A tryptophan on the target, a HutD/Ves family protein from an unclassified Sphingomonas, sits where two helices and a loop of this 67-residue minibinder come together. None of the binders here has been made or assayed, so the structures and binding effects are all predictions.

Target sequence: MRAGEGARSSGNSRLSSHRILRAATRHQTPWRNGGGMTTEVATFPPGAGMDDFVWRVSIAEVREAGPFSDFPGIDRTLSVLEGTLSLAVADMPEQRLDAAAAPFAFPADVLAWGAPIDGAVRDLNVMVRRGHCTAAVERLPVGTAPVGGGTATWLMIVATGDATVAHDTGIETLARFDAILFEGPIPEAITVGSDLPSFAIRLQGLSALIDIDNRSQ

Starting binder: MESFSFNPKQIIEWLYKQFGGEDKILRRLKKSLEENGELSEEELEELKEFLHKKVEELEKNGFVIHE

Co-folded model of the target and the binder:
Amino acid sequence: MRAGEGARSSGNSRLSSHRILRAATRHQTPWRNGGGMTTEVATFPPGAGMDDFVWRVSIAEVREAGPFSDFPGIDRTLSVLEGTLSLAVADMPEQRLDAAAAPFAFPADVLAWGAPIDGAVRDLNVMVRRGHCTAAVERLPVGTAPVGGGTATWLMIVATGDATVAHDTGIETLARFDAILFEGPIPEAITVGSDLPSFAIRLQGLSALIDIDNRSQ
Amino acid sequence: MESFSFNPKQIIEWLYKQFGGEDKILRRLKKSLEENGELSEEELEELKEFLHKKVEELEKNGFVIHE
Repeated sequence: MRAGEGARSSGNSRLSSHRILRAATRHQTPWRNGGGMTTEVATFPPGAGMDDFVWRVSIAEVREAGPFSDFPGIDRTLSVLEGTLSLAVADMPEQRLDAAAAPFAFPADVLAWGAPIDGAVRDLNVMVRRGHCTAAVERLPVGTAPVGGGTATWLMIVATGDATVAHDTGIETLARFDAILFEGPIPEAITVGSDLPSFAIRLQGLSALIDIDNRSQ
Repeated sequence: MESFSFNPKQIIEWLYKQFGGEDKILRRLKKSLEENGELSEEELEELKEFLHKKVEELEKNGFVIHE
């Protein structure tokens, strides 16, 4: 019997695995105010809601200026994928972020205001529960970028255009805003190839206690 | 300048679009901005506090805004 599409590559619990997360199959959530839309890329634990996720990755289209949602106890790293965003965060200097800017980290539980400059913005959001998980987000160079190895619990690659991800057991192709998610151990030989910068998201679970909590033990 | 971090005109316009002009605090802050060209530091803090409260109200009702 063939397993359904979208399932991660399977092995026993001691082996690495990966899943391809296709943008074309995602559900988009319009904002109530009409100012944009959000698409969930993945959440951990799978099926977690806003009160109990450990980490969440999403892509938003921002059409109008407005406030950010408040997420108690959450840290956010925001990366602009398209357009230019003016970002005000309480008690921090204003940021002007475009696709060339470094991913920008700020608390998701303080007042923040985002304003597109000269057209709609698309941004990548990586949210983690403070004290339970940390994130490191890197914009990869165009061309060929090695990203394998390391000690993170998860590695996600998010494509911004057509990309290839070569890894120990094969080569995957990603279309724009597709992702591939590796759950540790992370293969040593992973190479991303693309004409547009992809993003590498390294997520580190903090201690065996977080694993117990996330498994509902 | 601190006023450039949170643009009171944009915030007030957004609040009016979402909630209308029935709130006395919002109307006062709008009038002050129109008359003075800027908000005082106390008025800006008041506006930020008002905005934060409104964001919390929307989220308690399940409204999604910028995630």

That tryptophan is W113, and binder residues F6, Q10, I11, W14 and L51 gather around it. The binder's third helix runs past target L111, P67, S69 and D70, and its C-terminal tail reaches target W31 and R56. Each variant adds one mutation to the working design, meaning the best binder so far, and is compared with it.

With K to H at position 48, predicted binding weakens. Both side chains rest against target L111 from the third helix, so the contacts leave the loss unexplained. Lysine's flexible chain may simply fit a leucine better than a rigid ring does. K48 stays.

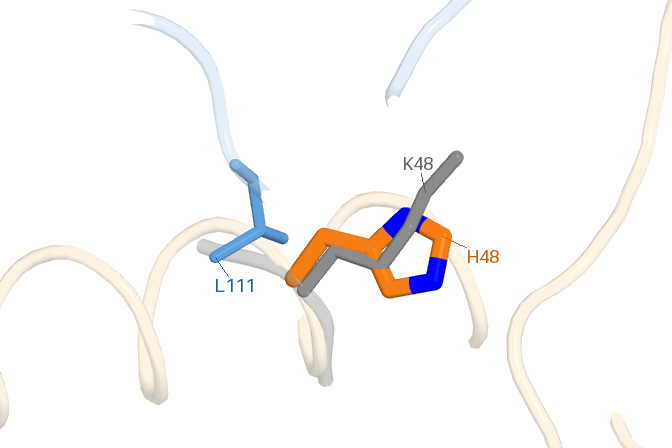
K to H at position 48 beside target L111, with the old side chain in gray, the new one in orange and the target in blue. Only one of the repeated predictions is pictured each time, with dashes for its possible hydrogen bonds; the text goes by what most predictions agree on, which may be fewer bonds.

Assuming the binder acquires S to D at position 5, the complex is expected to be about as stable as before. This loop serine only grazes target A88, M92 and E94. Aspartate lies against E94, bringing two negative charges together, and the closer contact may offset the repulsion. The mutation is not kept.

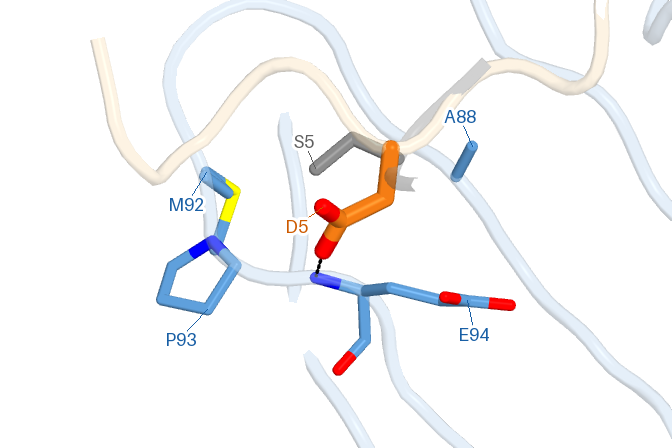
S to D at position 5, with target A88, M92, P93 and E94.

According to the prediction, I to L at position 11 makes the binder far worse at holding the target. Isoleucine in the first helix presses on target W113, while the leucine variant cannot be placed reliably, so there are no new contacts to read. The two residues are the same size, which suggests that the position of the branch matters. I11 stays.

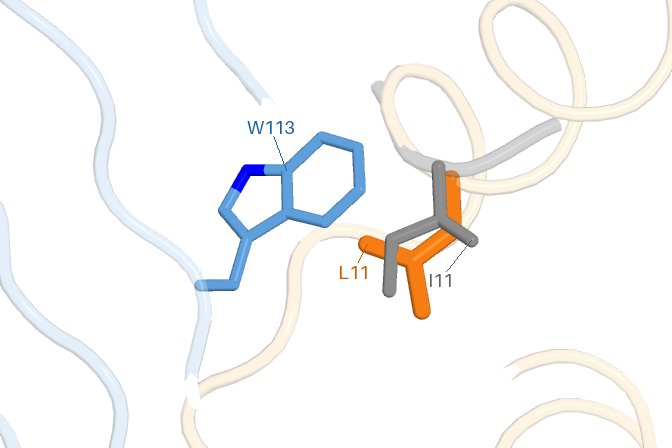
I to L at position 11, next to target W113.

With F to M at position 4, modelled binding improves. The phenylalanine, in the N-terminal loop, only brushes target E94, and methionine makes no lasting contact with the target. A flexible side chain might let the loop settle more comfortably, but the contacts do not account for the gain. This variant becomes the working design.

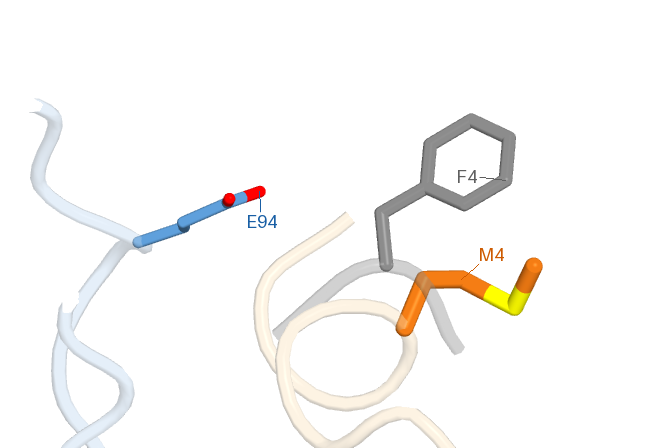
F to M at position 4, with target E94.

If the binder acquires I to F at position 11, the complex is predicted to be much less stable. Phenylalanine still meets target W113, but binder F6 loses its contact with target A112, while binder H52 gains one with target D70. The larger ring plausibly disturbs the cluster around the tryptophan. Taken with the leucine result, this implies that hydrophobicity alone is not enough here, and I11 is retained.

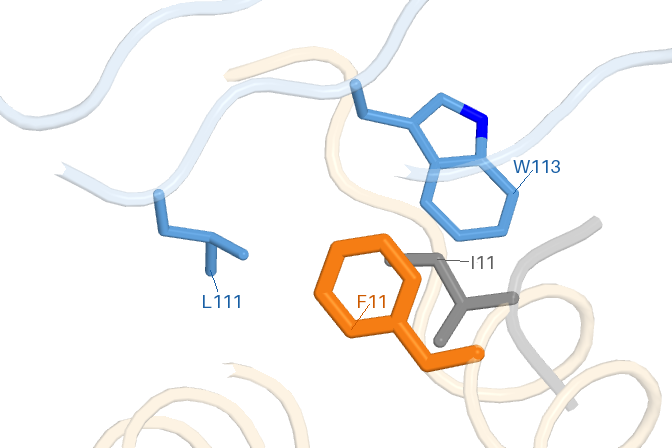
I to F at position 11, with target L111 and W113.

The prediction is that E to Q at position 59 makes the binder better at holding the target. From the third helix, glutamate lies against target S69 and D70 and hydrogen bonds to the D70 backbone, which puts its charge near that aspartate's. Glutamine keeps these contacts with a neutral amide, so relief of repulsion is the likely benefit. Although binder I65 loses a contact with target F68, Q59 joins M4 in the working design.

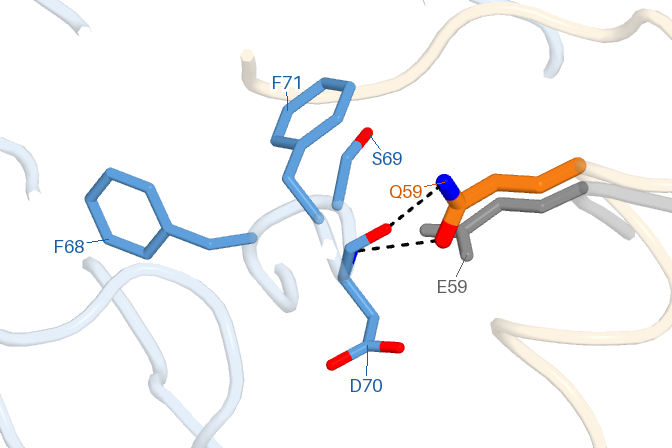
E to Q at position 59, with target F68, S69, D70 and F71.

With H to I at position 66, computed binding holds steady. This tail histidine nestles against target W31, V62 and F68, with hydrogen bonds to target D123 and, through its backbone, S69. Isoleucine gives up the D123 bond but adds contacts with target G66, P67 and G114, including a backbone bond to P67. Its neighbours gain and lose contacts too, with binder V64 letting go of target T29 and R32. The changes seem to cancel, and H66 stays.

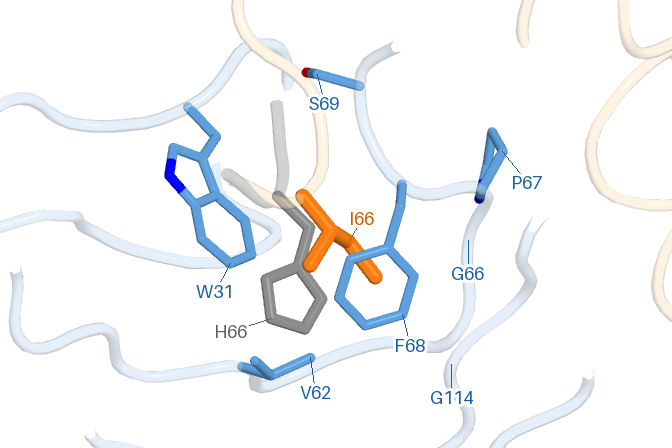
H to I at position 66, among target W31, V62, G66, P67, F68, S69 and G114.

Assuming the binder picks up I to V at position 65, the modelled complex is about as stable as before. Either residue touches target S69, so isoleucine's extra carbon appears to contribute little at this point in the tail. The working design keeps I65.

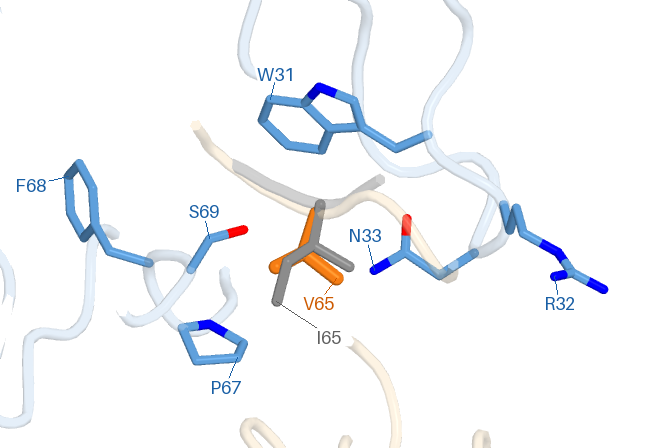
I to V at position 65, with target W31 to N33 and P67 to S69.

According to the prediction, E to D at position 67 leaves the binder no better or worse at holding the target. Both terminal acids form a salt bridge with target R56, touch target T38 and F71, and bond through their backbone to target R76. Aspartate adds a hydrogen bond to T38, and binder I65 regains target F68. Either length apparently delivers the charge, and E67 remains.

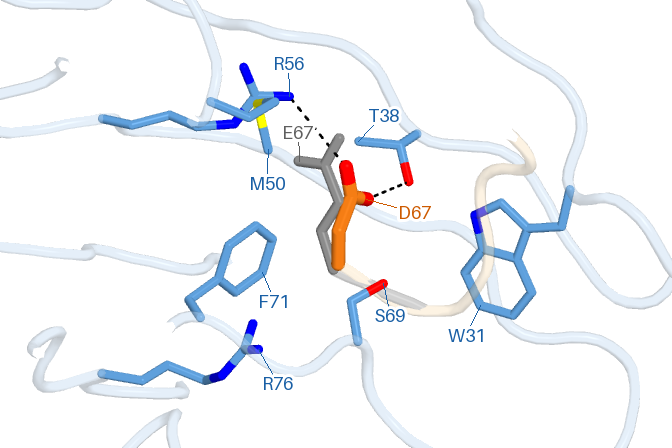
E to D at position 67, with target residues including T38, R56, F71 and R76.

With E to M at position 2, predicted binding is essentially unchanged. Glutamate just skims target P93, and methionine finds no consistent partner, so the added hydrophobic surface probably has nothing to bury against. The mutation is set aside.

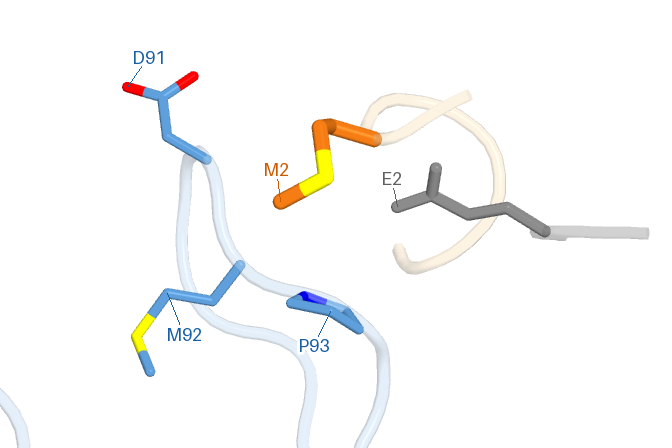
E to M at position 2, with the old binder laid onto the new pose near target D91, M92 and P93.

Should the binder acquire H to Y at position 66, the complex is expected to remain about as stable. Tyrosine reproduces histidine's contacts with target W31, V62 and F68 and its hydrogen bonds to target S69 and D123, as one polar aromatic might for another. New backbone bonds from binder I65 to target S69 and from binder E67 to target N125 bring no clear advantage, so H66 is kept.

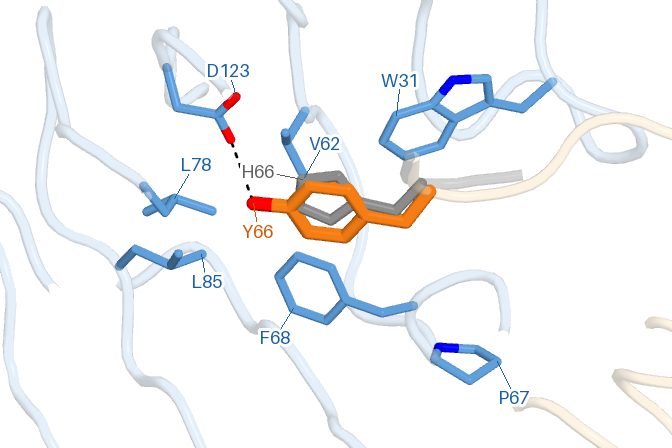
H to Y at position 66, with target residues including W31, V62, F68 and D123.

By the prediction, Q to A at position 18 makes the binder neither better nor worse at holding the target. Glutamine in the first helix leans on target N33, whereas alanine makes a backbone hydrogen bond to target R32. Other new contacts, including a bond from binder K17 to the target N33 backbone, may make up for the lost side chain. Q18 stays.

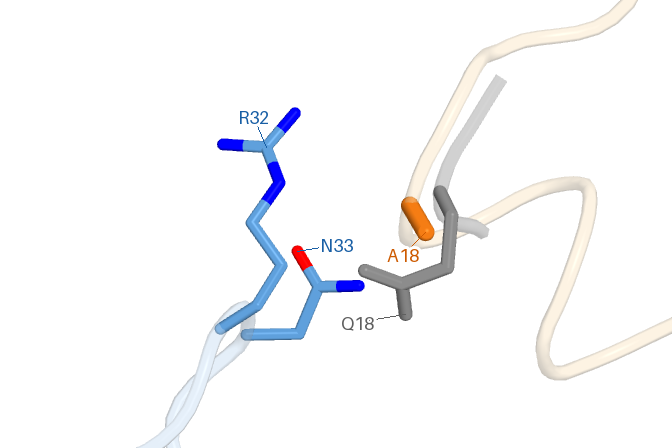
Q to A at position 18, beside target R32 and N33.

With E to Y at position 2, modelled binding stays level. A glancing contact with target P93 gives way to an equally faint one with target M92. As with methionine, the position seems too peripheral to matter much, and the mutation is not carried forward.

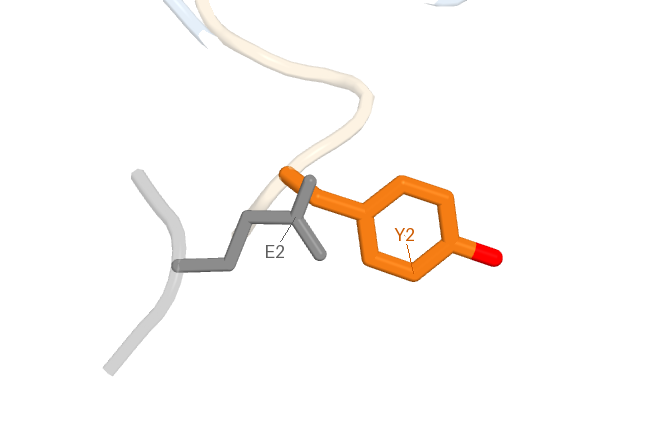
E to Y at position 2, with the old binder laid onto the new pose and no target residue close enough to draw.

Assuming the binder takes on Q to H at position 59, the predicted complex is about as stable as before. Histidine trades glutamine's contacts with target S69 and D70 for a hydrogen bond to target D51 and contact with target F71. Meanwhile binder H52 bonds to D70 and binder V55 reaches S69. Histidine is mostly neutral, which fits the idea that glutamate's charge is the liability here. Q59 remains.

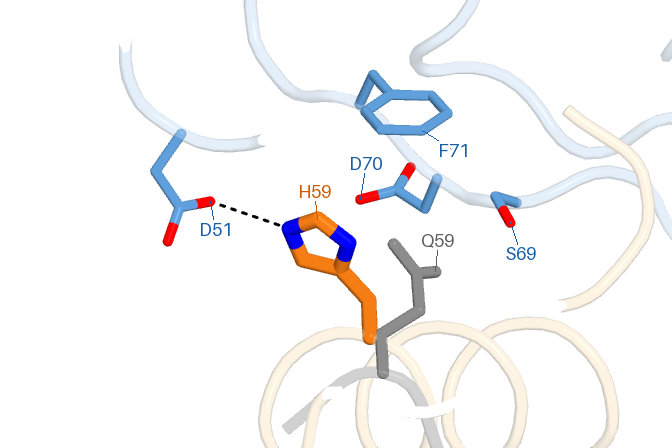
Q to H at position 59, with target D51, S69, D70 and F71.

According to the prediction, S to K at position 3 makes no real difference to the binder's hold on the target. Serine is only marginally in touch with target E94. Lysine could in principle pair with that acid, but it forms no persistent target contact, and S3 stays.

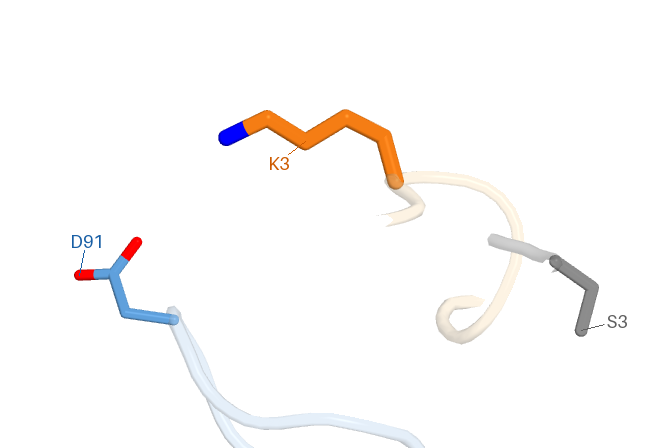
S to K at position 3, with the old binder laid onto the new pose and target D91 shown.

The best design overall carries F to M at position 4 and E to Q at position 59. It is predicted to bind far better than the starting binder, and its interface is modelled with confidence.

Final binder: MESMSFNPKQIIEWLYKQFGGEDKILRRLKKSLEENGELSEEELEELKEFLHKKVEELQKNGFVIHE

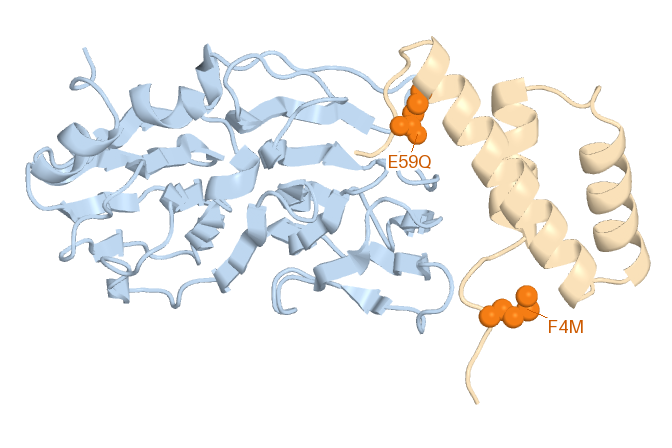
The whole final complex, with the target in pale blue, the binder in pale orange and the mutated side chains M4 and Q59 as orange spheres.

For this target, the predictions favor a closely fitted hydrophobic cluster over W113, L111 and P67, supplied by binder F6, I11, W14, L51 and V55, with Q10 hydrogen bonding to the tryptophan. Shape appears critical at position 11, where both leucine and phenylalanine are best avoided, and lysine is preferred to histidine at 48. Facing target D70, position 59 does better with a neutral polar residue, glutamine or histidine, than with glutamate.

In the tail, the modelled interface uses backbone hydrogen bonds to target R32 and S69, a residue at 66 that covers target W31, V62 and F68 (histidine, tyrosine or isoleucine), and an acid of either length at 67 to meet target R56. At the N-terminus, the predictions favor methionine over phenylalanine at 4, for no reason evident in the contacts, and are indifferent to the mutations tried at 2, 3 and 5.